Student: The target is a bacterial protein containing an RNA polymerase sigma-70 region 2 domain: MTERINEDWLQSLGGTTIDEVAVAELREVLRRGLCRALAGRVAADDGFIEDVTQEGTVKVLGGLATFRGDSRFTTWAVTIAVRVAFTELRRARWRDVSLDRLVEDAPTRTPAAPPDDAPSTDARQVVLAEMHRVIETGLTDRQRQALVAEFKGMPQAEIAAQMGLTRNGLYKLTHDARQNLKRGLEAAGINGDEVREAFDL

The starting binder is a nanobody, numbered sequentially rather than by an antibody scheme: DVQLVESGGGLVQPGGSLRLSCVASGFSFSAYDMGWVRQAPGKGLEWVSEINLFGNTNYADSVKGRFAISRDNAKNTLYLQMNRLKPEDTAVYYCARGELLTFRYGYAGQGTQVTVSS

The predicted pose of the binder on its target:
């Protein structure tokens, strides 16, 4: 029916008393986001999803102070969980990746699954392809680095430190990067509602 | 077009050193995670090392302390310094580019042969 807004999430999860309902909701948000991000991967069975959901929940709760409100809370949280998932896949599965998968498609560290679950033409894949193009061609190098790090789930404070920026400097840089991305996506016929819908935001 | 061109392989005695290079073109190198994978004769691919867009590194246990990955974004070049080489390091070494928005590798070069033998 209704989704929690950012302030509700922070209030419910940030207290000294465990809000078990809010934690259960967060866990389900992470599980659903992981299922979507890992769809079609044989190695991403229910056990793997459960383990990463649990680790992602711990990381989100431990990192609440790093959330800056620049996105929906659920988007930020799912990005953390997805980063955990691919880090684990990278470390556990590299020995099984074939060269054909490294060259032909986006590489995976999971066992080589047949590409007969070929990338869906759903809204998410269309949006991701166009985001990739705009990020490659429509941003400055610094805007690109900051935005890519943010999409990969690096906390804002860490991005700022890595780039030698103040918090305000990073905020301005990512703001400008998002405006350029939005403009590029709009020129390709993709609006903000389609981005939010594709990523369940 | 995306290109990754590895070089610096060769024959070296056990205990020796080599420095691999990978020159990249056709993409915004400084925004990509990069890595090295290797394939020993008759074996599957083995991940060796990676370096993220900000220069943070990770290594496989088998090479930790002996290998050092680095990047020079001004030259669009990835490096692998390999020290105290062992016969089990014999492999074709591939430079691999990460995907822009995920933690997967999306492209690899043609490879360079490293042979560690008496």
């Amino acid at each position: 029916m209704t989704e929690r807004i950012n302030e509700d999430w922070l209030q419910s999860l940030g207290g000294t008393t465990i809000d078990e309902v809010a934690v259960a909701e967060l866990r389900e948000v992470l599980r659903r986001g992981l299922c979507r991000a890992l769809a079609g991967r044989v190695a991403a069975d229910d056990g793997f999803i459960e383990d990463v959901t649990q680790e992602g929940t711990v990381k989100v709760l431990g990192g609440l102070a790093t959330f800056r409100g620049d996105s929906r809370f659920t988007t930020w949280a799912v990005t953390i969980a997805v980063r955990v998932a691919f880090t684990e896949l990278r470390r556990a599965r590299w020995r099984d990746v074939s060269l054909d998968r490294l060259v032909e498609d986006a590489p995976t560290r999971t066992p080589a699954a047949p590409p007969d679950d070929a990338p869906s033409t759903d809204a998410r894949q269309v949006v991701l392809a166009e985001m990739h193009r705009v990020i490659e061609t429509g941003l400055t190098d610094r805007q690109r680095q900051a935005l890519v790090a943010e999409f990969k789930g690096m906390p804002q404070a860490e991005i700022a430190a890595q780039m030698g920026l103040t918090r305000n400097g990073l905020y301005k840089l990512t703001h400008d990067a998002r405006q350029n991305l939005k403009r590029g996506l709009e020129a390709a016929g993709i609006n903000g509602d389609e981005v939010r819908e594709a990523f369940d935001l | 077009d995306v290109q990754l061109v590895e070089s610096g392989g060769g024959l070296v005695q056990p205990g020796g050193s080599l420095r691999l290079s990978c020159v990249a073109s056709g993409f915004s190198f400084s925004a990509y995670d990069m890595g090295w994978v290797r394939q020993a004769p008759g074996k599957g691919l083995e991940w060796v090392s990676e370096i993220n867009l900000f220069g943070n590194t990770n290594y496989a246990d088998s090479v930790k302390g002996r290998f050092a990955i680095s990047r020079d974004n001004a030259k669009n070049t990835l490096y692998l310094q390999m020290n105290r080489l062992k016969p089990e390091d014999t492999a074709v070494y591939y430079c691999a580019r990460g995907e822009l928005l995920t933690f997967r590798y999306g492209y690899a070069g043609q490879g360079t042969q490293v042979t560690v033998s008496s």

How does it sit?

Tutor: Every structure and binding outcome here is a computed prediction, not a measurement. The binder's first loop meets target Glu136, Arg144 and Gln145, and its second reaches toward target Met154 and Met163. Its third spans target residues including Ile135, Phe151 and Lys152, while framework residues Val37 and Trp47 rest against target Trp94.

Student: What does Phe54Ser do in the binder's second loop?

Tutor: Phe54 lies against target Ala149, Met154, Gln162 and Met163. The edit is predicted to be strongly deleterious. No reliable pose emerges, but serine is probably too small and polar to cover this largely nonpolar patch.

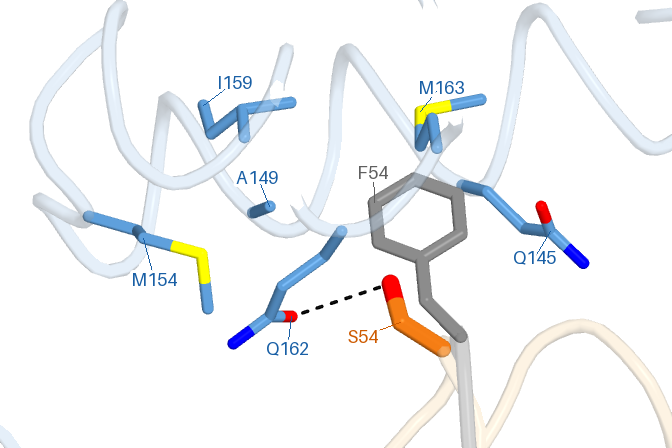
Phe54Ser, with the old side chain gray, the new one orange, and target residues including Ala149, Met154 and Met163 blue. In every panel, a dashed line is a polar contact in that particular model; a bond that most other predictions lack is treated as absent in the text.

Student: And Leu101Glu, in the third loop?

Tutor: Leu101 touches target Phe151. This variant is expected to be a much weaker binder, and its placement is uncertain. A carboxylate likely pays to shed water without replacing leucine's hydrophobic contact.

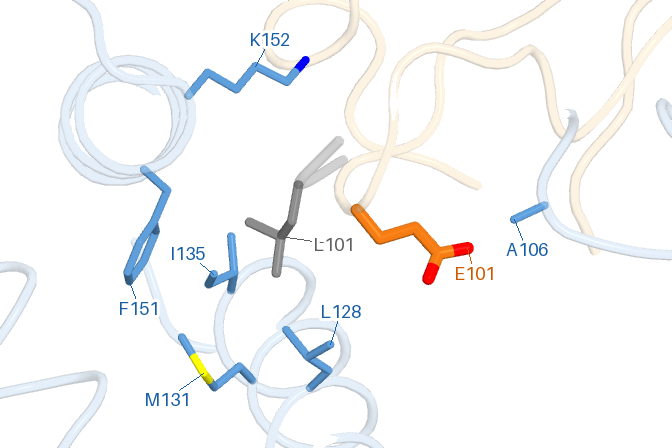
Leu101Glu, laid onto the earlier design's pose, near target Ile135, Phe151 and Lys152.

Student: What about Thr102Leu next door?

Tutor: Thr102 only grazes target Lys152. The edit is predicted to be neutral, so the starting design remains the reference. Leucine reaches target Leu128, but the binder shifts and its Ser28 loses a hydrogen bond to target Arg144. Gain and loss may cancel.

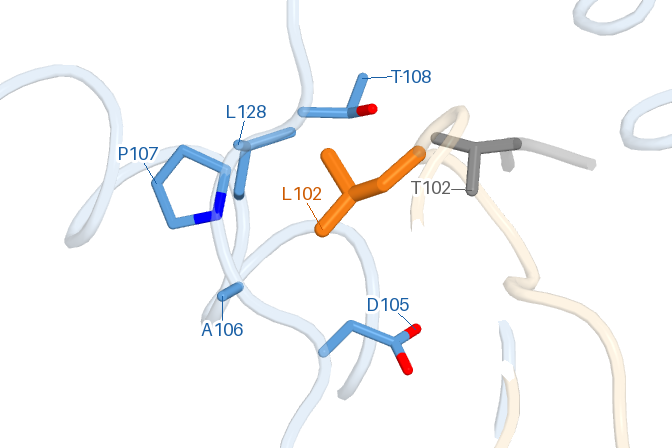
Thr102Leu with target Asp105, Pro107 and Leu128.

Student: How does Glu99Gly fare?

Tutor: Glu99 hydrogen-bonds to target Lys152 through its backbone. Glycine is predicted to be beneficial, and this variant becomes the reference. The pose adjusts and the same bond persists, so the contacts don't explain the gain. Added flexibility, or removing a negative charge near target Asp105, might help.

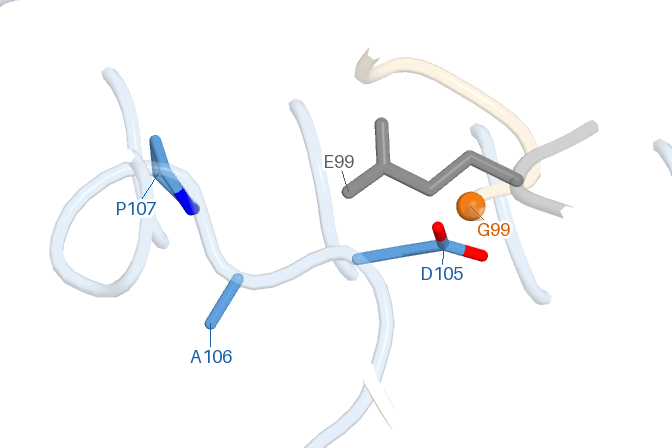
Glu99Gly beside target Asp105, Ala106 and Pro107.

Student: With Gly99 carried forward, what does Leu100His do?

Tutor: Leu100 nestles among target His132, Ile135 and Val148. The variant is expected to be a weaker binder than the reference. Histidine keeps His132 and Val148 but trades Ile135 for target Glu136, suggesting that a polar ring fits this spot less well than an aliphatic chain.

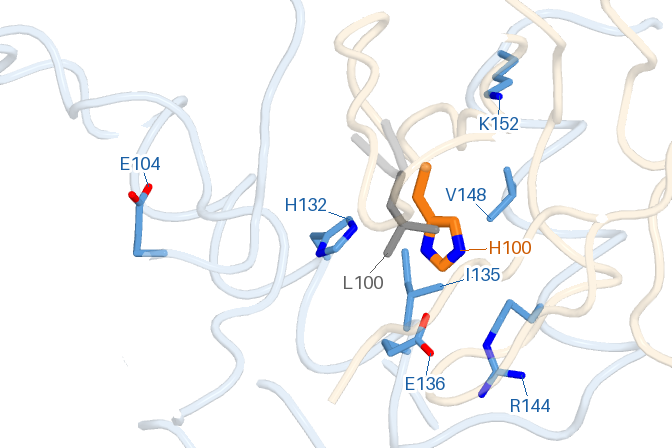
Leu100His among target His132, Ile135, Glu136 and Val148.

Student: What happens with Ala31Asp in the first loop?

Tutor: Ala31 sits against target Arg144. Aspartate is predicted to be highly deleterious, leaving no dependable pose. A salt bridge might seem plausible, but the close fit may leave no room for a larger, charged group.

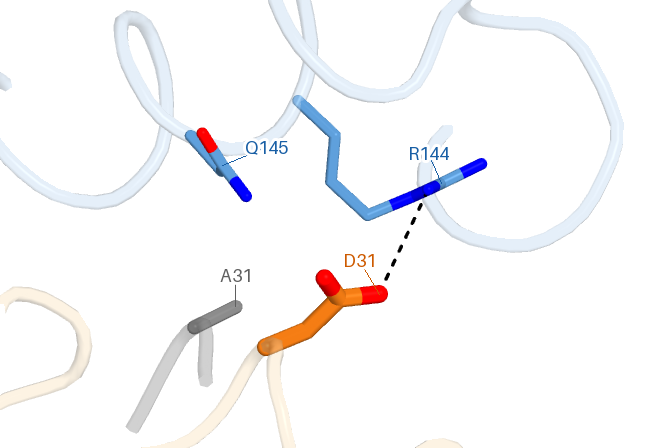
Ala31Asp beside target Arg144 and Gln145.

Student: And Asp33Gly?

Tutor: In the reference, Asp33 forms salt bridges with target Arg93 and Lys152. A far weaker binder is expected. The variant can't be placed with confidence, plausibly because glycine offers those positive charges no partner.

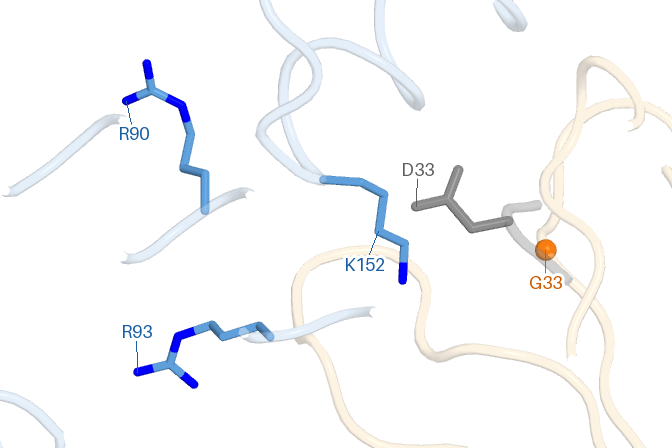
Asp33Gly with target Arg90, Arg93 and Lys152.

Student: What comes of Gly98His?

Tutor: Gly98 makes only glancing contact with target Trp94 and Asp105. Histidine is predicted to be neutral and isn't kept. It leans on and hydrogen-bonds to target Arg93, and in the shifted pose binder Leu101 reaches target Val148. However, binder Glu50 lets go of target Trp94, and Gly99 loses its backbone bond to target Lys152, which probably offsets the gains.

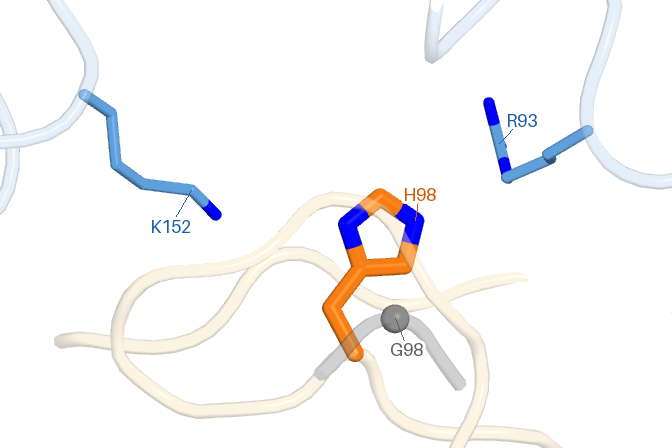
Gly98His near target Arg93 and Lys152.

Student: Back at position 100, how does Leu100Phe compare?

Tutor: It replaces the leucine touching target His132, Ile135 and Val148, and is predicted to be deleterious. Phenylalanine retains those neighbors and adds target Leu128, but the binder moves and its Phe103 comes away from target Lys152. As with histidine, a ring seems a poorer shape here.

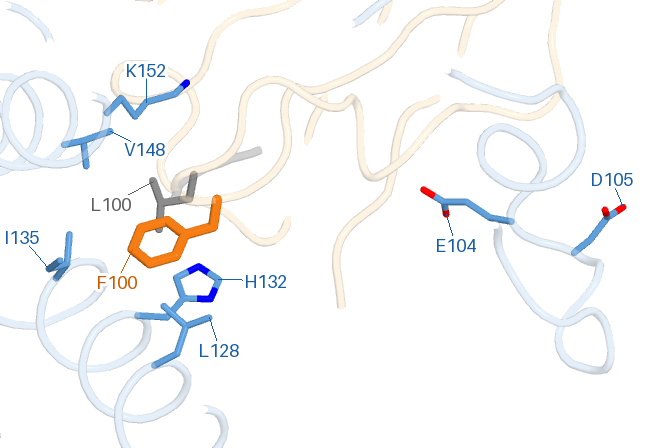
Leu100Phe among target Leu128, His132, Ile135 and Val148.

Student: And Leu100Arg?

Tutor: This swaps out the same leucine, with its contacts to target His132, Ile135 and Val148. The variant is expected to bind much more weakly, and no convincing arrangement is found. Burying a long, charged side chain against isoleucine and valine is probably costly.

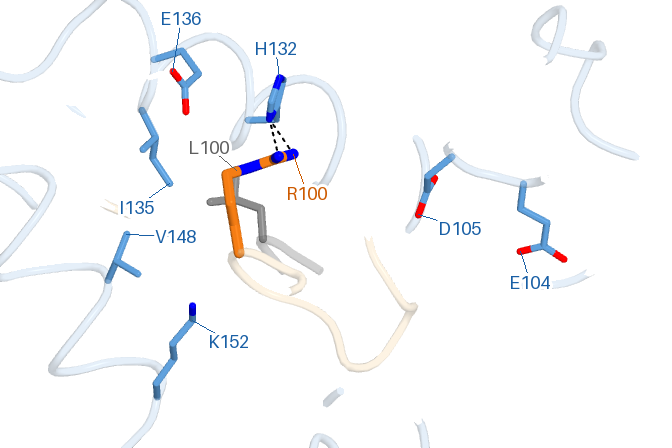
Leu100Arg with target His132, Ile135, Glu136 and Val148.

Student: What about Leu101Lys?

Tutor: Leu101 now contacts target Ile135 as well as Phe151. Lysine is predicted to be severely deleterious, with the pose left unresolved. Since glutamate also fares badly, the trouble seems to be charge of either sign on a nonpolar surface.

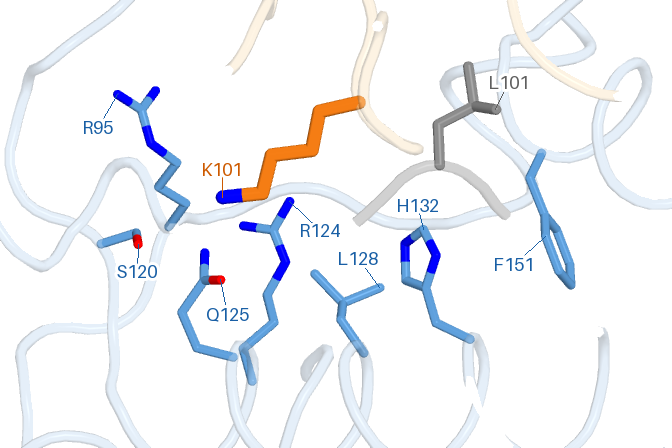
Leu101Lys with target Leu128, His132 and Phe151.

Student: How does Phe54Tyr do?

Tutor: Phe54 still covers target Ala149, Met154, Gln162 and Met163. Tyrosine is expected to make a much weaker binder. There is no trustworthy pose to inspect, but the added hydroxyl may be crowded or buried without a partner. Together with serine, this suggests the patch is particular about both size and polarity.

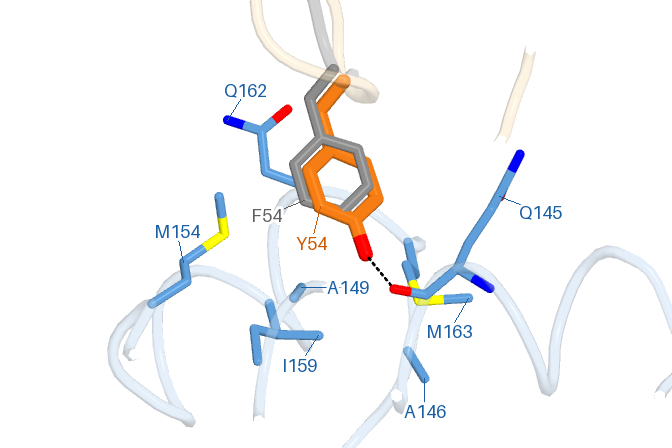
Phe54Tyr among target Ala149, Met154, Gln162 and Met163.

Student: What does Leu101Arg give?

Tutor: Again the leucine against target Ile135 and Phe151 is replaced, and the edit is predicted to be strongly deleterious. The binding geometry is uncertain, but arginine likely suffers the same mismatch as the other charged residues.

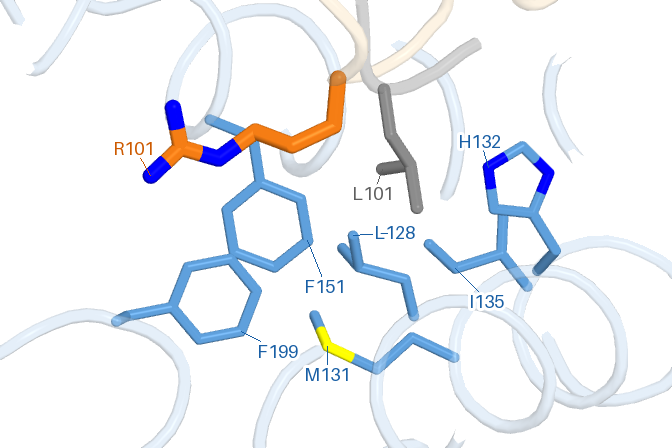
Leu101Arg near target Met131, Ile135 and Phe151.

Student: And Leu100Asp?

Tutor: Here aspartate takes leucine's place by target His132, Ile135 and Val148. The expected result is a far weaker binder, without a well-defined pose. Short and charged, aspartate probably can't supply the nonpolar contact, and the reference stands.

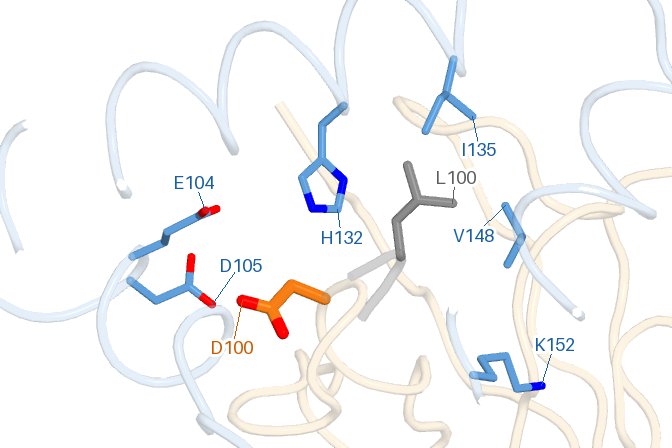
Leu100Asp with target His132, Ile135 and Val148.

Student: What happens with Tyr32Arg?

Tutor: Tyr32 rests on target Glu136 and hydrogen-bonds to it. Arginine is predicted to be beneficial and is carried forward. It forms salt bridges with target Asp105 and Glu136 and a hydrogen bond to target His132. Elsewhere, binder Thr102 and Arg104 engage target Glu104 and binder Phe54 meets target Gln145, although binder Glu50 loses target Trp94. Matching a positive charge to these acidic residues is the likely source of the gain.

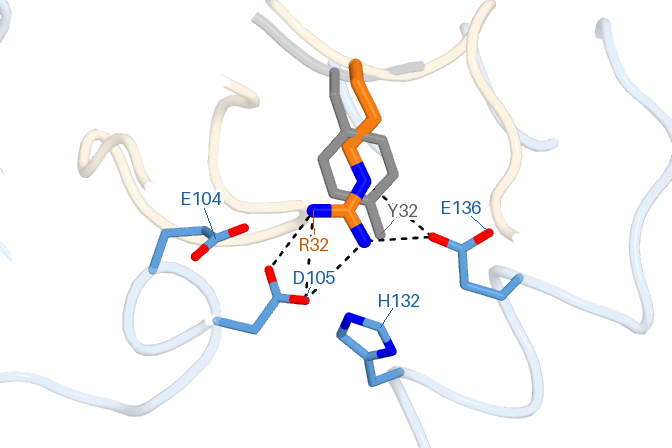
Tyr32Arg with target Glu104, Asp105, His132 and Glu136.

Student: Which design is best overall?

Tutor: Glu99Gly+Tyr32Arg, which is expected to be a much stronger binder than the starting design, though its modelled interface carries only moderate confidence. Its sequence is: DVQLVESGGGLVQPGGSLRLSCVASGFSFSARDMGWVRQAPGKGLEWVSEINLFGNTNYADSVKGRFAISRDNAKNTLYLQMNRLKPEDTAVYYCARGGLLTFRYGYAGQGTQVTVSS

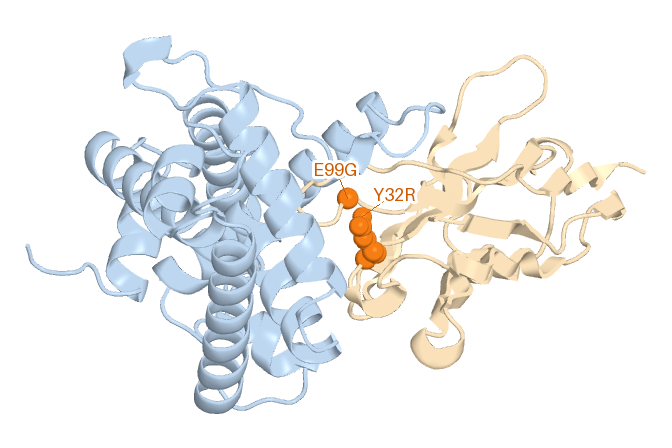
The whole final complex, with the target pale blue, the binder pale orange, and Glu99Gly+Tyr32Arg marked by orange spheres.

Student: So what does this target want from a binder?

Tutor: The predictions favor closely fitting nonpolar side chains: binder Phe54 on the target patch around Met154 and Met163, Leu100 against target Ile135 and Val148, and Leu101 against target Ile135 and Phe151. Alongside them they favor matched charges, with binder Asp33 facing target Lys152 and Arg32 bridging target Asp105 and Glu136. Small residues do better than acidic ones at binder positions 31 and 99, with alanine and glycine preferred respectively.

They argue against charge at binder positions 100 and 101, rings at 100, serine or even tyrosine at 54, and removing the acid at 33. Extra bulk at 98 or 102 brings no predicted benefit, apparently because new contacts come at the expense of existing ones.